# A minibinder against a PepSY domain-containing protein

The surface this minibinder covers runs from a largely nonpolar helical stretch at the target's N-terminus, across a loop, to neighboring strands bordered by acidic residues. The target is a PepSY domain-containing protein from Rhodobacterales, possibly just one domain of it, and the 91-residue binder lays two helices against it.

Target sequence: MRKLTLAVLLAAAPLMAFAEGDMIAVDSELGTTEEAVQAKLVEMGYEVRKMDMEGGMIEAYAVKGDQMLEVYVSPETGMVTKVGED

Starting binder: SEEIERTAADIVRVVADFLRLKARTQARLRFIRRQAKAERHLPGGRERDERAQEEARILVRDYRALKRMMEAEFLRLQARLLRLLAEAAAQ

Co-folded model of the target and the binder:
């Protein structure tokens, strides 16, 4: 009886563990504009602290939990070119 | 039934394995990036930073492939569990 209740919960369980935002590294696709990059990072669960342009690249400062990332994106390809962690 | 219990246990195991993979991958990325930052000012720092970016790229690529495989296995097990429960209810 209790075993069937657990089975029903697992059968109906959403794919939430697998649906959260992915990790970011070089060649991750985020977008070609500051607005697109910011929106994508927010969709992935990051808080965007700052958006800037540096050396012709989009630069985002993004926080999630105790992680703080500096993410650089090419506006020509929309791809991440560098990631630093503070 | 034994089949229902086994399938439910398999689902729990796949989720647990994925969460461990995710945690290990996050920890490795953090270590790689923090090490590269800490050594950036030293001779060879630019080259080490480039290697760290490549290592991170490979790690994320491999994580994504494993994640897709685990997602597929989770969905297969969930579908099987639904079938078993429907069959049990029909009896």
């Amino acid at each position: 009886m209790r075993k069937l209740t657990l089975a029903v919960l697992l059968a109906a369980a959403p794919l939430m563990a697998f649906a959260e935002g992915d990790m970011i590294a070089v060649d991750s696709e985020l977008g070609t504009t500051e607005e697109a990059v910011q929106a994508k990072l927010v969709e992935m669960g990051y808080e965007v602290r700052k958006m800037d342009m540096e050396g012709g690249m989009i630069e985002a400062y993004a926080v999630k939990g105790d992680q703080m990332l500096e993410v650089y994106v090419s506006p020509e390809t929309g791809m991440v070119t560098k990631v630093g962690e503070d | 039934s034994e089949e229902i219990e086994r399938t439910a246990a398999d689902i729990v195991r796949v989720v647990a394995d994925f969460l461990r993979l995710k945690a290990r991958t996050q920890a490795r990325l953090r270590f790689i990036r923090r090490q590269a930052k800490a050594e950036r000012h030293l001779p060879g720092g630019r080259e080490r930073d480039e290697r760290a970016q490549e290592e991170a790229r490979i790690l994320v690529r491999d994580y994504r492939a494993l994640k897709r495989m685990m997602e597929a296995e989770f969905l297969r097990l969930q579908a099987r569990l639904l079938r078993l429960l429907a069959e049990a209810a029909a009896q």

Nothing here is measured in a lab: the structures are computed, and each effect is judged from the predicted interface. Every design mutates the working design, the best binder so far, and is compared with it. Residues belong to the binder unless marked as the target's.

## The central loop and the helical stretch

How does L29V/R64N bind compared with the starting design? L29, on the first helix, rests on target M23. R64, on the second, forms a salt bridge with target D22 and hydrogen bonds with target S28 and the M23 backbone.

It is predicted to bind more tightly and becomes the working design. N64 keeps only the backbone bond, and V29 just grazes target E85. Elsewhere, R33 gains a salt bridge with target E85, while R34 and Y63 bond to the backbone of target D86 and G21, respectively. Shorter side chains may let the helices settle better, though neither mutation can be credited alone.

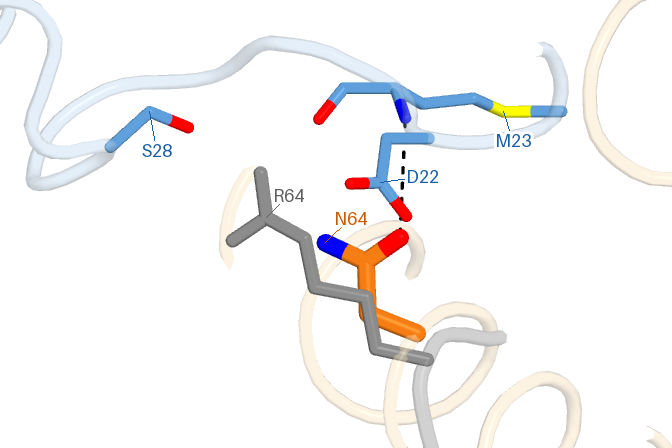
R64N near target D22, M23 and S28, with the old side chain gray, the new one orange and target residues blue. These views use one predicted model apiece and draw its polar contacts as dashes; the description keeps to bonds found in a majority of the models.

Is D49K/L85I likely to reinforce the interaction? On the second helix, D49 brushes target K82 and L85 brushes target L10.

No, it is likely left as is. I85 packs against target L4, K49 puts a positive charge near target K82, and N64 loses its backbone bond. These marginal positions seem to matter little, unless their effects cancel.

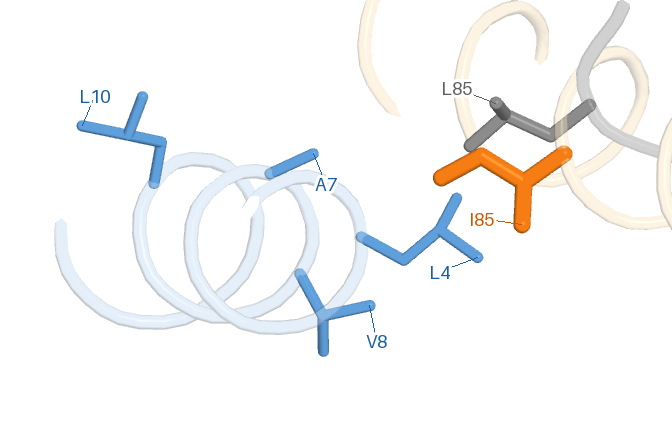
L85I with target L4, A7, V8 and L10.

Does F18Y/R51A retain less affinity than the working design? The binder's F18 lies against target A17 and F18, while R51 has no lasting contact.

No, its predicted affinity is about the same. Y18 still meets target F18, and A51 stays clear of the target. Tyrosine preserves the aromatic ring, which probably explains the tolerance.

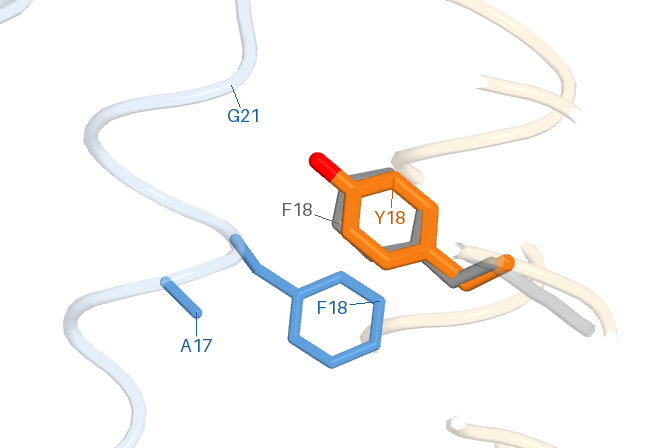
F18Y beside target A17, F18 and G21.

How does Q26Y/E71Q compare in binding? Q26 lies against target M23, and E71 against target F18.

It is expected to bind much as the working design does. Y26 keeps the M23 contact, reaches target Q67 and hydrogen bonds to target E20, while Q71 bonds to the backbone of target F18. However, Y63 and K67 lose bonds to the target backbone, perhaps offsetting those gains.

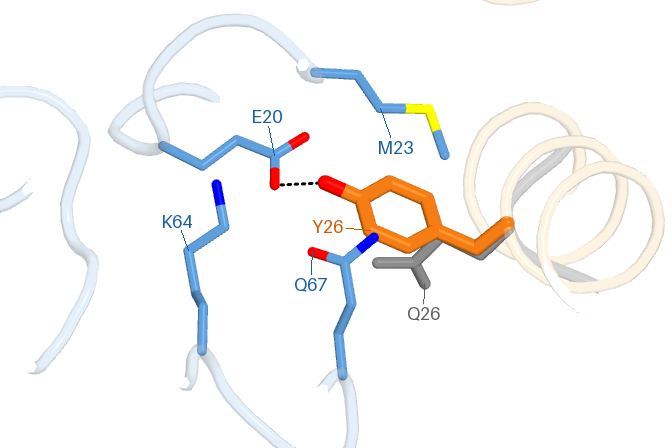
Q26Y among target E20, M23, K64 and Q67.

## The acidic patch

Would F18Y/R34E strengthen the interaction? F18 touches target A17 and F18, and R34 bonds to the backbone of target D86.

No, it is likely undermined. Y18 still touches target F18, but E34 places a negative charge near target E85, and both R30 and R33 lose their salt bridges to that glutamate. Since F18Y is tolerated alongside R51A, charge repulsion from E34 is the likelier cause.

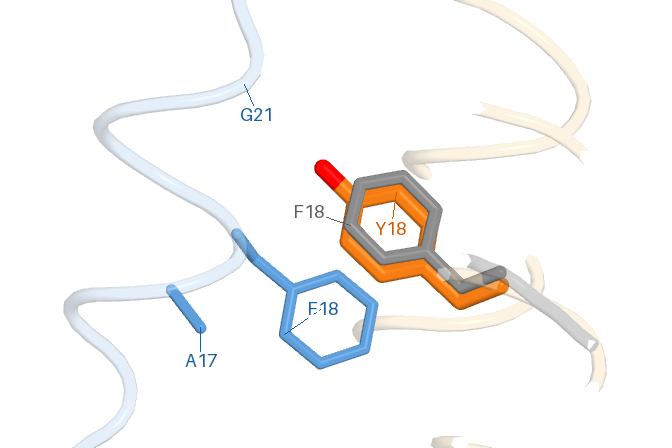
F18Y shown with target A17, F18 and G21.

Does K22Y/R33I give up affinity? K22 skims the target loop from E20 to M23. R33 bonds to the backbone of target I24, packs against target V83 and E85, and pairs with E85's charge.

Yes, it is predicted to retain less. Y22 packs against target G21 and M23, and I33 against target V83, G84 and E85. Isoleucine can supply neither the hydrogen bond nor the salt bridge, a plausible reason for the drop, although K22Y may contribute.

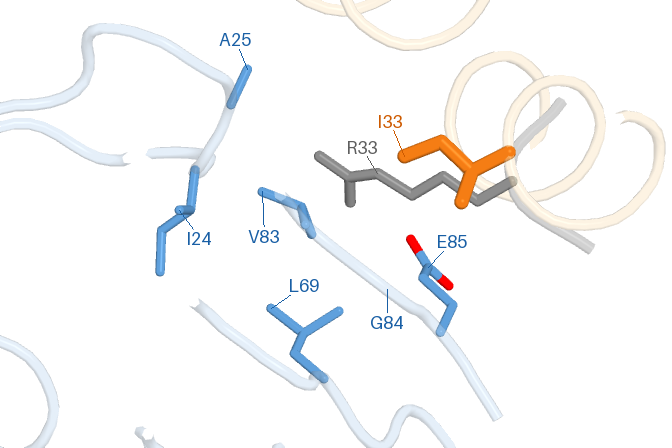
R33I with target I24, A25, L69, V83, G84 and E85.

## Around target F18

How does binding respond to R34N/F74Q? R34 bonds to the backbone of target D86, and F74 covers target P14, L15 and F18.

Modelled binding is about the same. N34 only grazes target E85, while Q74 keeps P14 and F18 but lets go of L15. A neutral residue evidently serves at 34, suggesting that the trouble with E34 is its negative charge more than the missing arginine.

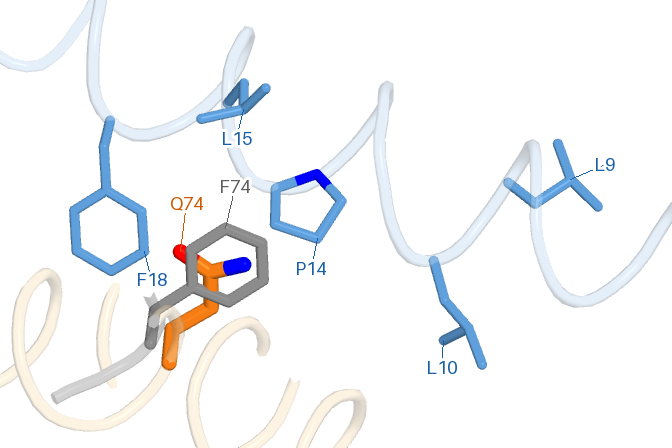
F74Q facing target L9, L10, P14, L15 and F18.

Is E71M/F74Y likely to reinforce binding? Both original residues touch target F18, and F74 also touches target P14 and L15.

No, binding is likely unchanged. The packing survives, and the Y74 hydroxyl bonds to the backbone of target L10 and A11. Such bonds may add little because they replace bonds to water.

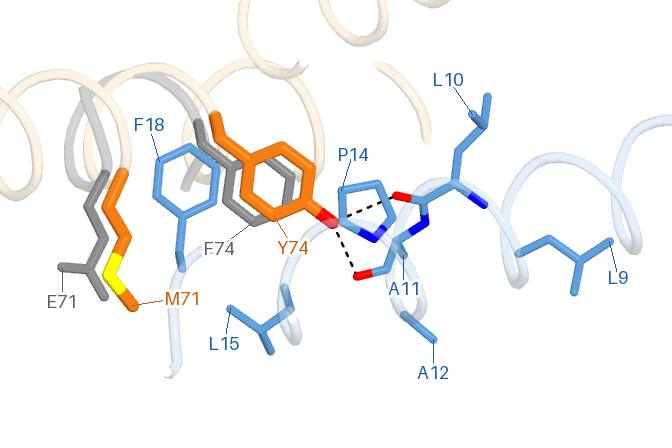
F74Y and E71M along target L9, L10, A11, A12, P14, L15 and F18.

Does V60L/K67Y retain less affinity? V60 sits on target M23, I24 and A25. K67 lies along target F18, G21 and D22, bonding to the F18 backbone and forming a salt bridge with D22.

Yes, it is predicted to hold less. Y67 keeps the packing and backbone bond but lacks the salt bridge. L60 leaves target I24, and nearby Q53 and R57 lose packing on target V26 and D27, respectively. The lost charge, the added bulk at 60, or both could be responsible.

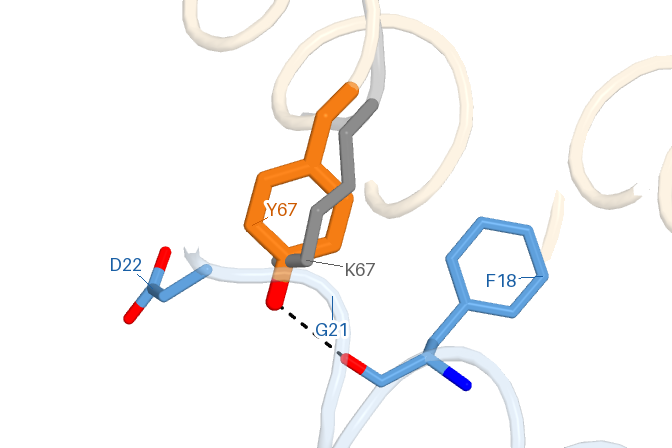
K67Y next to target F18, G21 and D22.

## The strands and their surroundings

How does I11L/R30D bind relative to the working design? I11 touches target L9, while R30 forms salt bridges with target D66 and E85.

It is predicted to bind more weakly. L11 preserves its contact, but D30 merely brushes target Q67. R33 also loses target E85, and R34 its backbone bond. Reversing a charge between two acidic residues probably unsettles the whole patch.

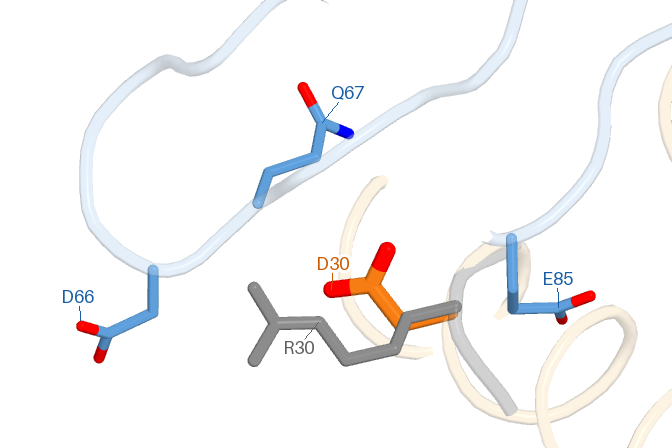
R30D near target D66, Q67 and E85.

Is the interaction likely to gain from K22Q/E71Q? K22 skims target E20, G21 and M23, and E71 rests on target F18.

No, it is likely left as is. Q22 still skims the loop and Q71 still rests on target F18. Neither original residue forms a salt bridge in the working design, so their charges appear dispensable.

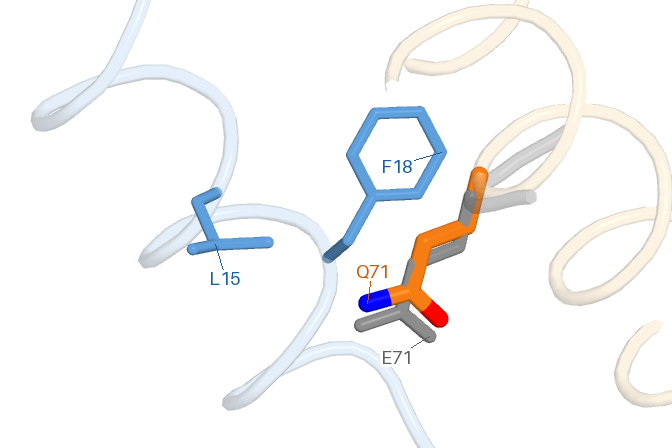
E71Q beside target L15 and F18.

Does R30K/R57I lose affinity? R30 bridges target D66 and E85, and R57 lies across target V26 and D27.

Yes, its computed affinity is lower. K30 pairs with D66 but only packs against E85, and I57 touches V26 alone. R33 and Q53 also lose their bonds to the target backbone. Lysine may be unable to span both acids as arginine's broad tip does, but R57I could equally contribute.

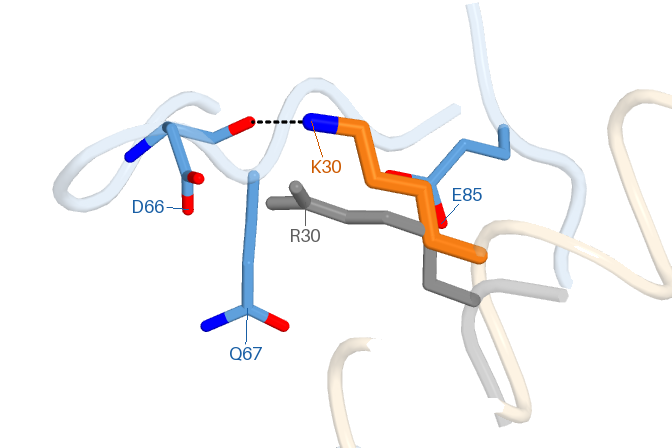
R30K with target D66, Q67 and E85.

How does R30L/R33M fare in binding? Both arginines pair with target E85; R30 also pairs with target D66, and R33 bonds to the backbone of target I24.

It is predicted to bind far more weakly. L30 merely packs against E85, M33 hardly reaches target V83 and E85, and R34 loses its backbone bond. Nonpolar chains leave these acids without their binder partners, which likely explains the large loss.

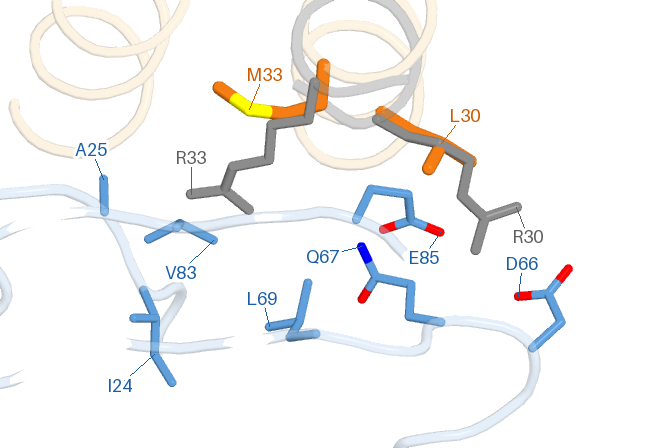
R33M and R30L among target I24, A25, D66, Q67, L69, V83 and E85.

## Along the length of the interface

Is V12T/F74Y likely to reinforce the interaction? V12 touches target L9, and F74 covers target P14, L15 and F18.

No, it likely stays about level. T12 has no lasting contact, while Y74 keeps the packing and bonds to the backbone of target A11. Again, the added hydroxyl comes with no apparent net benefit.

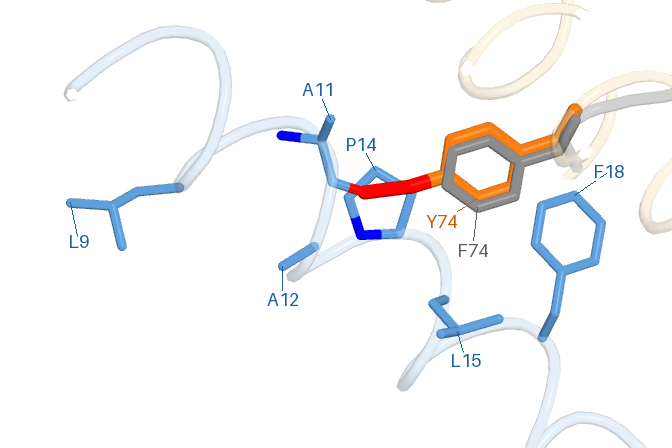
F74Y with target L9, A11, A12, P14, L15 and F18.

Does F18Y/D49N retain less affinity? F18 rests on target A17 and F18, and D49 brushes target K82.

No, it is expected to retain the same. Y18 stays on target F18, and N49 still brushes K82. With acidic, basic and neutral residues all tolerated at 49, its charge seems unimportant here.

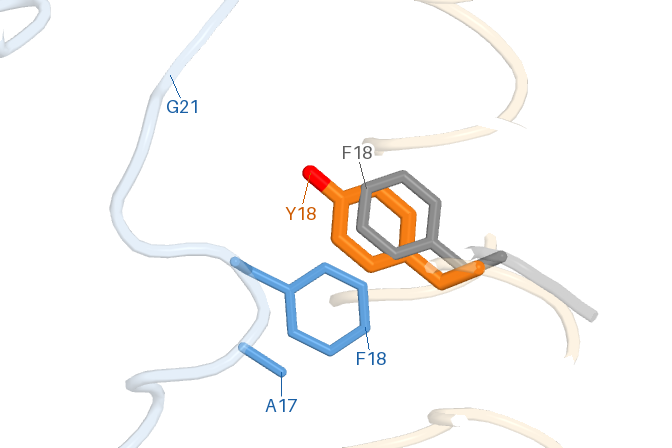
F18Y near target A17, F18 and G21.

How does F18Y/E71D compare in binding? F18 and E71 both touch target F18, and the former also touches target A17.

Predicted binding matches the working design. Y18 adds a bond to the backbone of target A17, and the shorter D71 still reaches target F18. Glutamine, methionine and aspartate all preserve that contact, so position 71 appears undemanding.

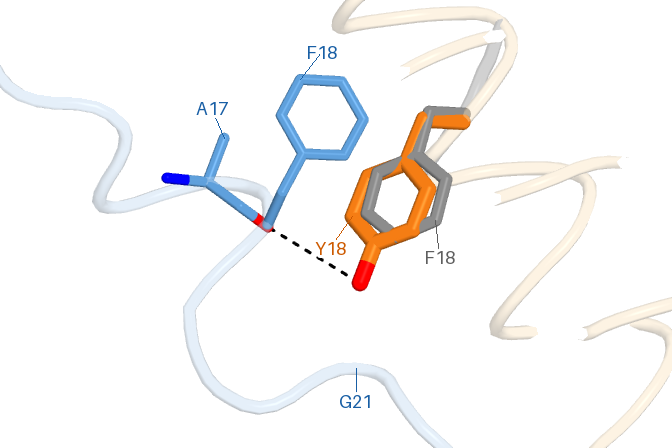
F18Y against target A17, F18 and G21.

Would F18N/Q53N reinforce the interaction? F18 packs against target A17 and F18. Q53 packs against target V26 and K82 and bonds to the backbone of target V83.

No, it is likely undermined. N53 keeps the same contacts, while N18 touches only target F18. Since tyrosine is tolerated at 18, losing the ring is a reasonable suspect, though the shorter N53 may also fit less well.

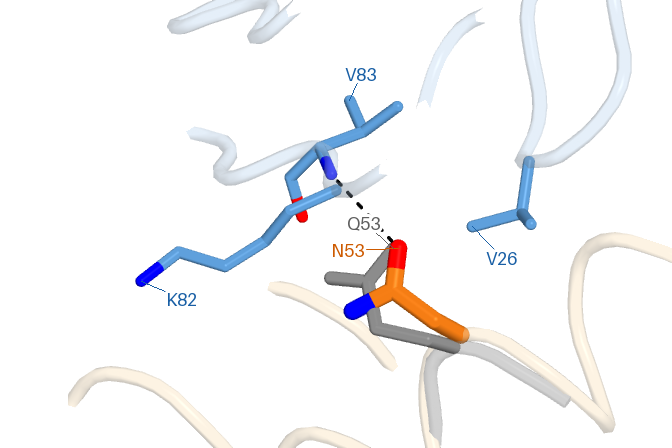
Q53N with target V26, K82 and V83.

Does V29H/L85W retain less affinity? V29 only grazes target E85, and L85 only grazes target L10.

Yes, it is predicted to retain far less. W85 packs against target L6 and L10, and H29 skims target I24. R30 loses target E85 and R33 loses the backbone of target I24, although R34 and K37 gain contacts with E85. Histidine may crowd the neighboring arginines, but the bulky tryptophan cannot be ruled out.

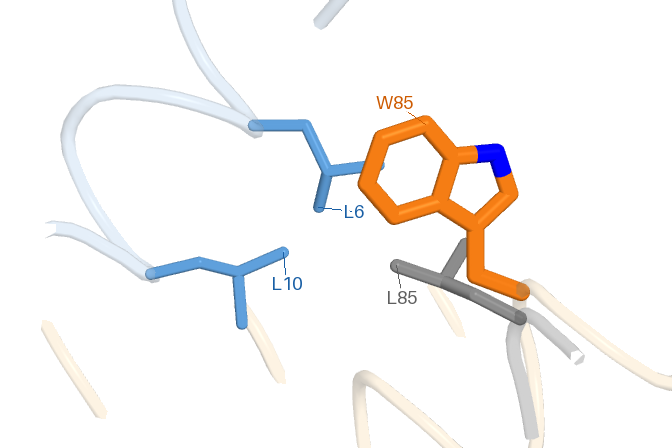
L85W beside target L6 and L10.

How does Q26Y/R40L bind compared with the working design? Q26 lies on target M23, while R40, further along the first helix, has no lasting contact.

It is predicted to bind more tightly and becomes the working design. Y26 bonds to target E20 and packs against target M23 and Q67, while L40 just brushes target K82. K22 gains a salt bridge with E20, and V29 meets M23. Yet these gains also appear in Q26Y/E71Q without improvement, so the contacts do not explain the difference, and neither mutation earns sole credit.

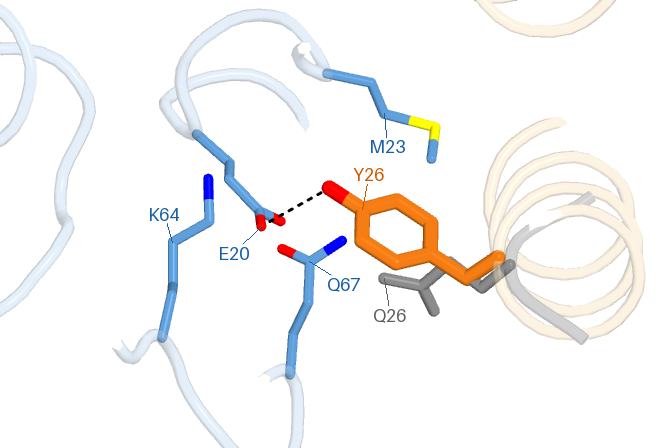
Q26Y surrounded by target E20, M23, K64 and Q67.

## What the target asks of a binder

The best design overall carries Q26Y/L29V/R40L/R64N. It is predicted to bind far better than the starting design, with a confidently modelled interface.

Final binder: SEEIERTAADIVRVVADFLRLKARTYARVRFIRRQAKAELHLPGGRERDERAQEEARILVRDYNALKRMMEAEFLRLQARLLRLLAEAAAQ

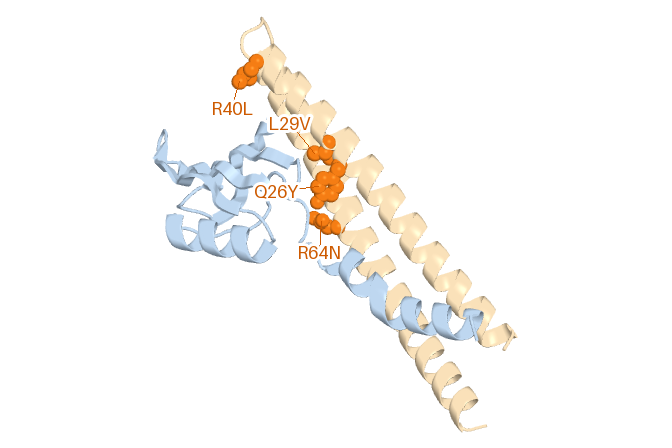
The final complex, with the target pale blue, the binder pale orange and side chains that differ from the start as orange spheres.

The predictions most clearly favor arginines at 30 and 33, facing target D66 and E85, with R33 also bonding to the backbone of target I24. Every design replacing either scores as a weaker predicted binder, though always with a second mutation present. They favor a basic or neutral residue at 34, and disfavor acids at 30 or 34 and nonpolar replacements for the arginine pair.

Around target M23, they favor Y26, a small V29 and N64, with L40 further along, each supported only as part of a pair. More tentatively, they favor keeping V60, K67 beside target D22, Q53 and R57 against target V26, and an aromatic ring at 18 against target F18.

Positions 49, 71 and 74 accept varied side chains, and extra hydrogen bonds from 71 or 74 bring no predicted gain. Bulk at 29 and 85 together is best avoided. Above all, the predictions favor snug packing on the central loop that leaves the arginines' hold on the acidic patch intact.